A binder at this site on bacterial thioredoxin has to cover exposed nonpolar side chains while satisfying the polar groups among them, including backbone atoms that would otherwise hydrogen-bond to water. Much of the surface is made of loops around the redox-active cysteines.

Target sequence: MALEFDDSNFEEEVVNSETPVVVDFSATWCGPCQQLAPIIDELAGEYEGRVKIGKVDIDKAQATAASYGIMSVPCVLYFKGGEKVDQDIGLNPKSVYKEKIDGLL

Starting minibinder, 73 residues: SEEDRAFLRSLGESYIKGRAEGVPFERIINNLKQQILAFFRDDPEAYEYYKELIEKLDDEEFGEYLEEQADAQ

In silico complex, binder last:
Amino acid sequence: MALEFDDSNFEEEVVNSETPVVVDFSATWCGPCQQLAPIIDELAGEYEGRVKIGKVDIDKAQATAASYGIMSVPCVLYFKGGEKVDQDIGLNPKSVYKEKIDGLL
Amino acid sequence: SEEDRAFLRSLGESYIKGRAEGVPFERIINNLKQQILAFFRDDPEAYEYYKELIEKLDDEEFGEYLEEQADAQ
Repeated sequence: MALEFDDSNFEEEVVNSETPVVVDFSATWCGPCQQLAPIIDELAGEYEGRVKIGKVDIDKAQATAASYGIMSVPCVLYFKGGEKVDQDIGLNPKSVYKEKIDGLL
Repeated sequence: SEEDRAFLRSLGESYIKGRAEGVPFERIINNLKQQILAFFRDDPEAYEYYKELIEKLDDEEFGEYLEEQADAQ
């Protein structure tokens, strides 16, 4: 299952991570975000130990969302070495996320 | 297509739920506009159709259009 990130743990879990990190920015009212959630959970299991995968609720983690310029949800950000290296805007098939995650390894 | 209809329904549901939860109208609408264009980015005809729809309709009309999609099967 995907981890949960917020303003209190984002630096430790994402910025200071020794592994690549994938972050799913979402909101509870966002229908396409709910469609993406199970895909993100599957990927979290498949990459356990190799890539850290978690979720951010933009309504709760407002400082984090603002600092990365999150304009709409769902939005998936890819981190390597604590820095954002890629993103996907909108709902995509699982294969799109998997290809980009593989590129982090 | 069925995937397109499901996606549009989910946008309509976002509108309904966001309004019910008190999310600012402008925030909901701006999210939905960006998401519909992102979904159809690789379909030039659909992308242009929705781009023109967004330009033609005011925000209230666009929300109503999406709300109708939530009721459609």

The binder's first helix lay against target T28, W29, G31 and P32, and its second ran past target D59, M71 to P74, and I89. All structures and outcomes described here were computed, and remain plausible predictions unverified by measurement. Each candidate carried one or two binder mutations and was compared with the reference, the best design up to that point.

## Candidate 1: Q35H

Binder Q35, in helix 2, hydrogen-bonded to target S72 and the backbone of V73 and P74, and also packed against those two residues. After Q35H, the binder was predicted to hold the target far more loosely than the reference did. Histidine could not be placed reliably; its rigid ring probably could not reproduce glutamine's bonding geometry. Q35 stayed.

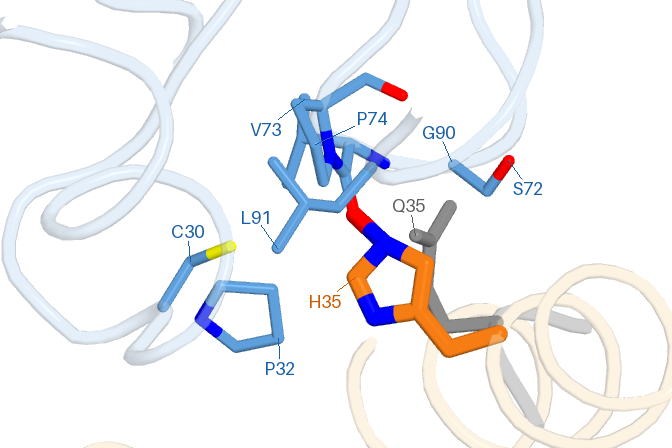
Q35H, with the old side chain in gray, the new one in orange, and target residues including S72, V73 and P74 in blue. In every panel, a dashed line is a polar contact in that particular model; the text counts only contacts that most of the models share.

## Candidate 2: K17L

Binder K17, in helix 1, rested on target W29 and hydrogen-bonded to the T28 backbone. K17L left predicted binding about as tight as before and was not adopted. Leucine kept the W29 contact without the hydrogen bond, suggesting that the bond contributed little.

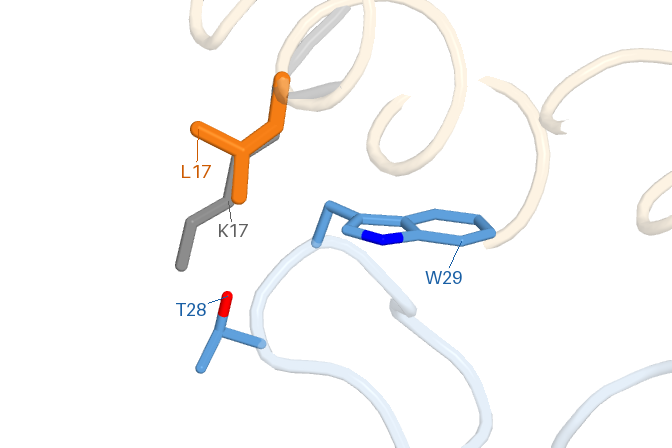
K17L beside target T28 and W29.

## Candidate 3: A38Y

Binder A38, in helix 2, touched target I89. The A38Y variant was dropped, as it was predicted to bind worse. Its placement was uncertain, but tyrosine may have been too bulky for a spot that suited a methyl group.

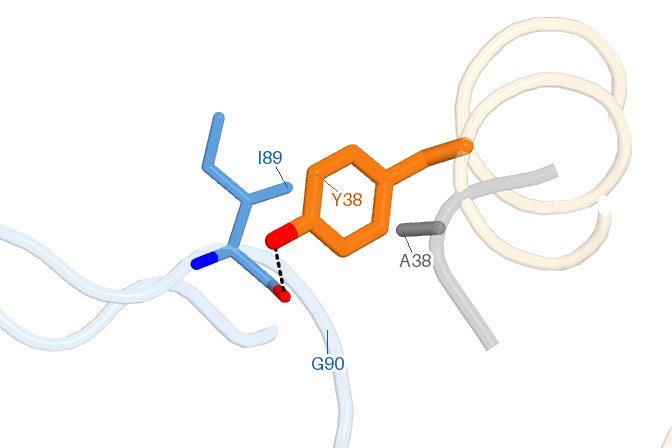
A38Y beside target I89 and G90.

## Candidate 4: Q35M

Q35M replaced the binder amide that bonded to target S72, V73 and P74 with a thioether. The computed effect was a looser hold, so Q35 stayed. No dependable structure emerged. Methionine has similar reach but cannot donate hydrogen bonds, so filling the space was probably not enough.

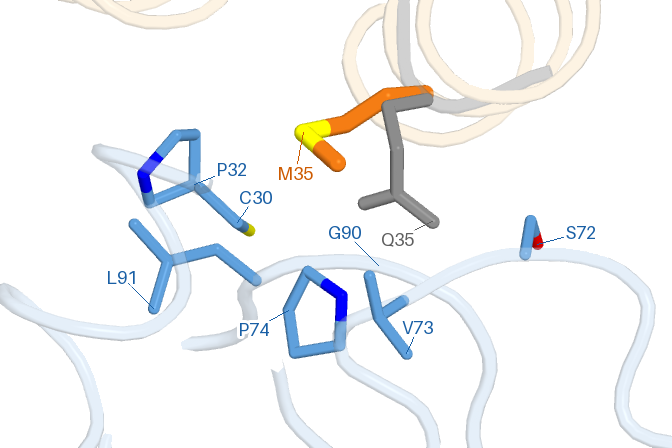
Q35M near target P32, S72, V73 and P74.

## Candidate 5: Q35T and R41N

Q35T shortened the binder side chain bonded to target S72, V73 and P74, while R41N replaced a loop arginine that hydrogen-bonded to target N92 and the I89 backbone. For this variant, the modelled interface bound far worse, and both mutations were discarded. Neither new residue could be positioned with confidence. Both may have fallen short of their partners, though their effects could not be separated.

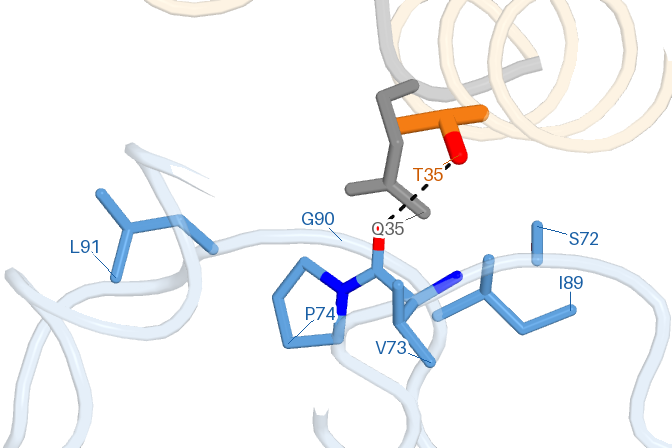
Q35T near target S72, V73, P74 and I89.

## Candidate 6: Q34I

Binder Q34, in helix 2, lay against target M71 and S72 and hydrogen-bonded to S72. When evaluated, Q34I helped predicted binding and became the reference. Isoleucine touched both residues without that bond, while binder N31 gained backbone and side-chain hydrogen bonds with S72. A nonpolar side chain probably suited the target methionine better.

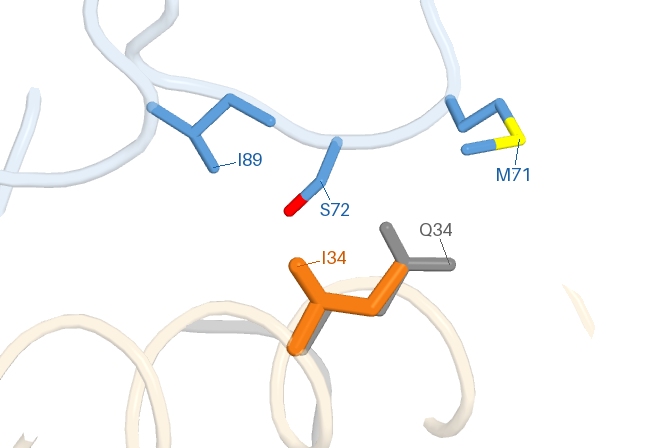
Q34I with target M71, S72 and I89.

## Candidate 7: V23F

Binder V23, in the loop between the first two helices, contacted target W29. After V23F, the binder was expected to grip more loosely than the reference, so valine stayed. Phenylalanine reached target D59 as well as W29, and binder N31 lost its bonds with target S72. Crowding a carboxylate with a nonpolar ring may have been costly.

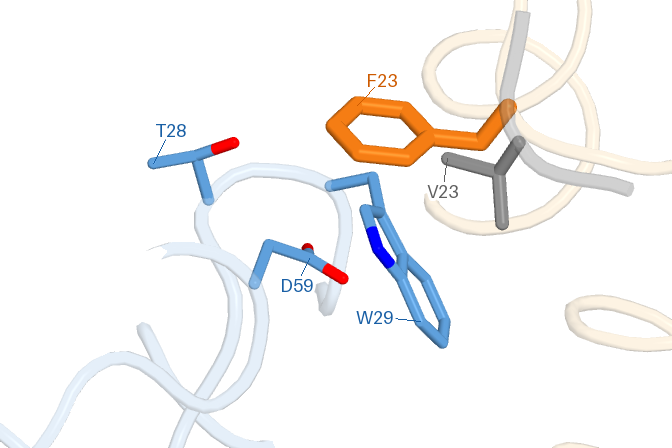
V23F with target T28, W29 and D59.

## Candidate 8: L66F

Binder L66, in helix 4, had no lasting contact with the target. L66F left modelled binding about as tight and was not kept. Phenylalanine also stayed off the interface. Binder Q35 gained packing against target S72 while binder N31 lost its bonds there, with no apparent net effect.

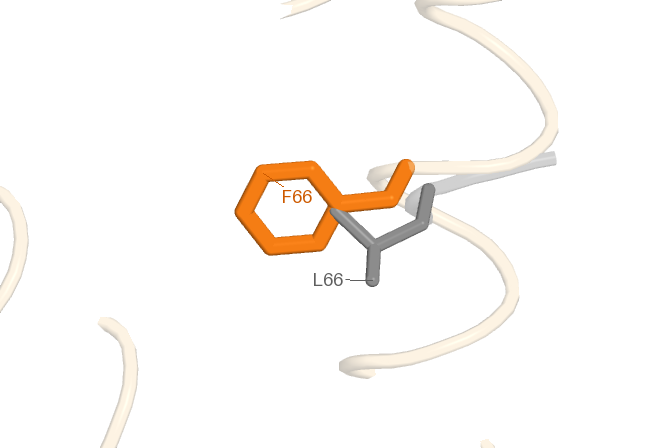
L66F, with no target residue near enough to draw.

## Candidate 9: E13Q and K17N

Both mutations lay in binder helix 1, where E13 made no consistent target contact and K17 engaged target W29 and the T28 backbone. This variant was a keeper, predicted to bind better, and became the reference. Q13 only grazed W29, while N17 packed against it without the T28 bond. Binder S10 gained a hydrogen bond to target Q35, binder Q35 gained packing against target S72, and binder N31 lost its S72 bonds. These scattered changes did not single out either mutation as the cause.

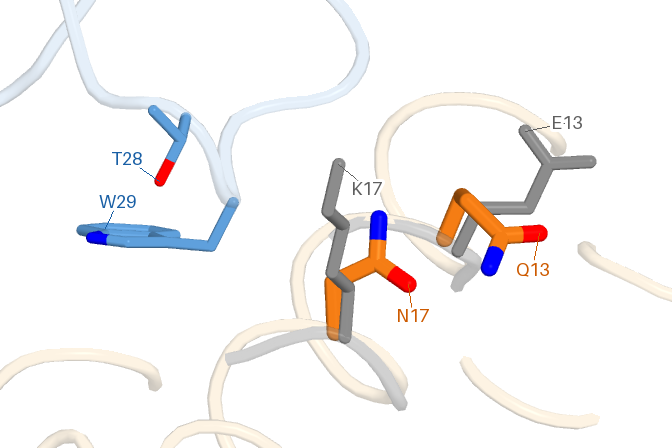
E13Q and K17N with target T28 and W29.

## Candidate 10: F7Y

F7Y added a hydroxyl to the binder helix 1 ring that sat against target P32 and L91. The predicted hold became far looser, and F7 stayed. Tyrosine touched the same residues, but hydrogen bonds from binder S10 to target Q35 and from binder R41 to target N92 disappeared. The hydroxyl may have been poorly accommodated among nonpolar neighbours.

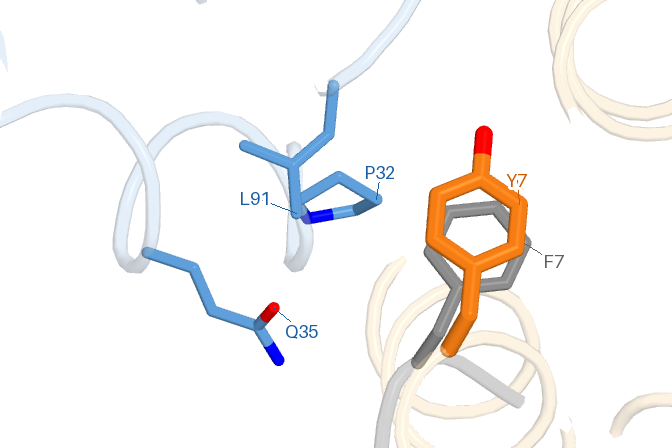
F7Y with target P32, Q35 and L91.

## Candidate 11: F7Y and E26S

F7Y, at the contact with target P32 and L91, was paired with E26S, at a binder helix 2 position with no regular target partner. For this pair, the computed interface bound far worse, and neither was retained. Y7 kept the ring contacts, S26 found no partner, and binder S10 lost its bond to target Q35. Given its effect alone, tyrosine was the likely cause.

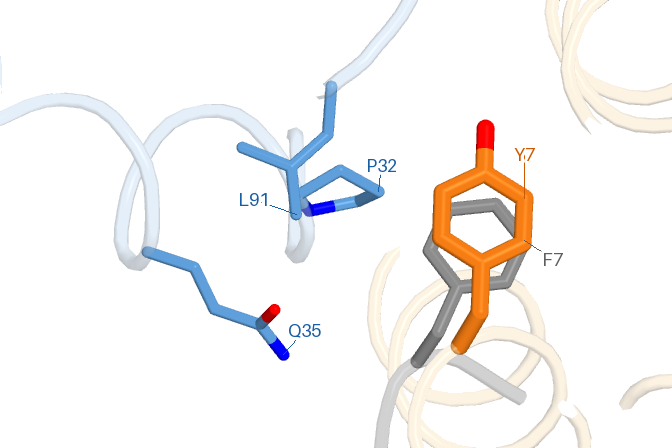
F7Y in the double mutant, with target P32, Q35 and L91.

## Candidate 12: N30R

Binder N30, in helix 2, hydrogen-bonded to the backbone of target M71. N30R helped predicted binding and was carried into the reference. Arginine traded that bond for packing against M71, probably because its long aliphatic stem could cover some of the methionine.

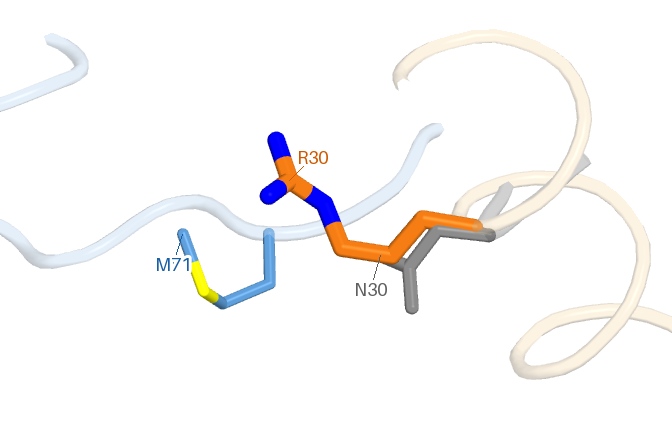
N30R beside target M71.

## Candidate 13: F7Y

In the reference now carrying R30, binder F7 still met target P32 and L91. After F7Y, the binder was predicted to hold on far more loosely, and the mutation was rejected. Tyrosine kept both contacts and nothing was lost elsewhere, so the contacts did not explain the result. A cost of burying the hydroxyl would fit all three F7Y candidates better than the hydrogen bonds lost earlier.

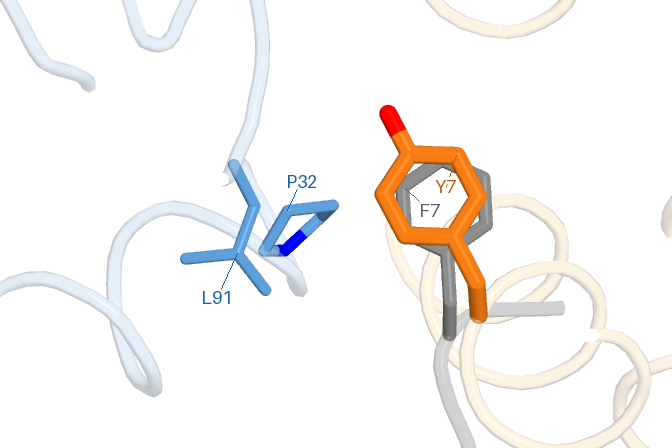
F7Y beside target P32 and L91.

## Candidate 14: E26A

Binder E26 had no persistent target contact. E26A left the expected binding essentially unchanged, and the reference stood. Alanine did not engage the target either, suggesting that this position mattered little to the interface.

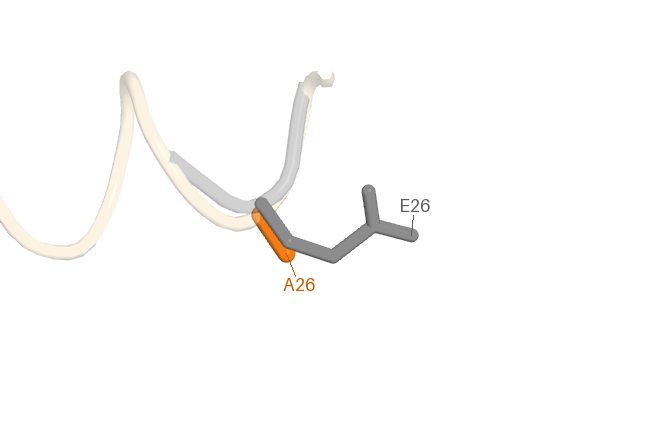
E26A, with no target residue within drawing range.

## Candidate 15: I34Q

I34Q restored the original glutamine where binder I34 lay against target M71 and S72. The variant was predicted to bind worse and was dropped. Glutamine kept both contacts and regained its S72 hydrogen bond, supporting the inference that nonpolar packing was worth more here than that bond.

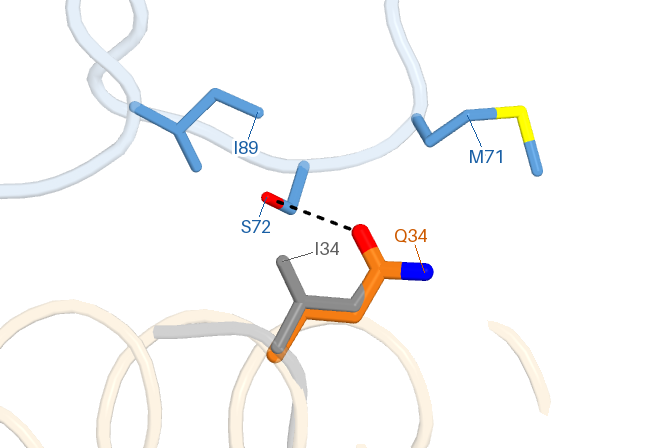
I34Q with target M71, S72 and I89.

## Candidate 16: A38E and D71M

A38E changed the binder alanine touching target I89, and D71M changed a binder helix 4 residue with no stable target contact. The modelled hold was looser, and neither was kept. E38 still met I89 and binder M71 stayed unengaged, but binder R41 lost its bond to the I89 backbone. A charge beside isoleucine seemed the likelier problem, although A38E was not tested alone.

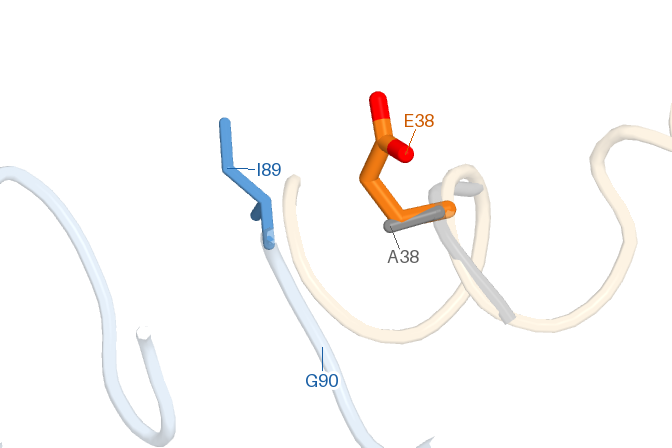
A38E beside target I89 and G90.

## Candidate 17: Q35G

Q35G removed the binder side chain that hydrogen-bonded to target S72, V73 and P74. For this variant, the interface was predicted to bind worse, so Q35 stayed. Glycine made no lasting contact, and packing was lost between binder S14 and target W29 and between binder I34 and target M71. Binder R30 gained a bond to the target M71 backbone and binder N31 packed against target V73, but these apparently could not replace glutamine's hydrogen bonds.

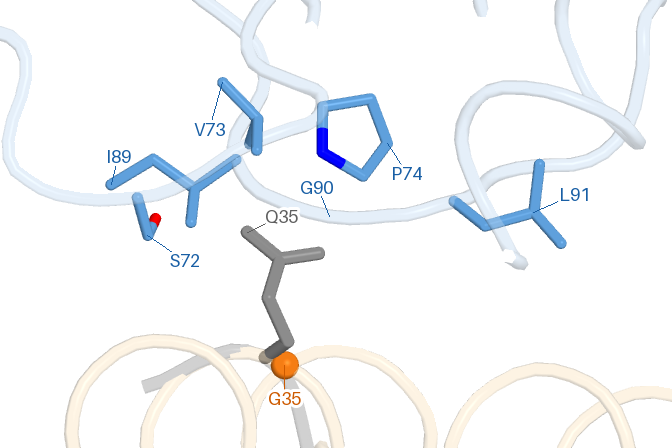
Q35G near target S72, V73 and P74.

## The final design and the target's preferences

The best design was candidate 12, which carried E13Q, K17N, N30R and Q34I. It was predicted to bind far better than the starting design, with a confidently modelled interface.

Final sequence: SEEDRAFLRSLGQSYINGRAEGVPFERIIRNLKIQILAFFRDDPEAYEYYKELIEKLDDEEFGEYLEEQADAQ

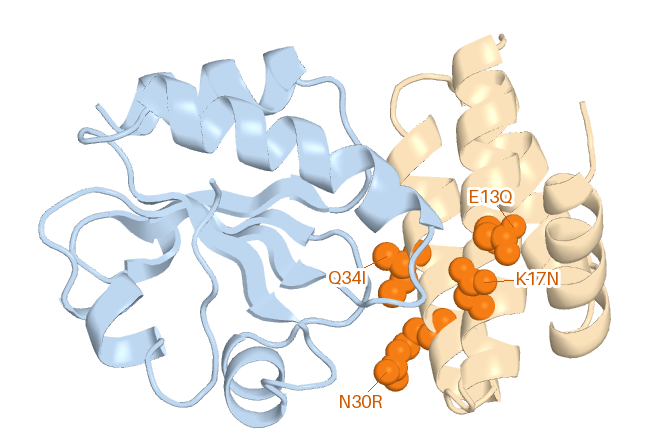
The final complex, with the target in pale blue, the binder in pale orange, and side chains that differ from the start as orange spheres.

The predictions favored glutamine at binder position 35, hydrogen-bonded to target S72 and the V73 and P74 backbone, and phenylalanine at 7 against target P32 and L91. Around target M71 they favored side chains with aliphatic surface, isoleucine at 34 and arginine at 30, even though each gave up a hydrogen bond. Alanine suited position 38 beside target I89.

Target W29 was covered by binder S14, N17, E21, V23 and N31, with position 17 tolerating either leucine or, alongside E13Q, asparagine. Polar links ran from binder S10, E21, R27 and R41 to target Q35, T28, D59 and N92 respectively, though none was tested by a single mutation.

The predictions argued against replacing binder Q35, adding a hydroxyl at 7, placing an aromatic ring at 23 or 38 and, less certainly, putting a negative charge at 38. Single mutations off the interface, at 26 and 66, brought no predicted gain.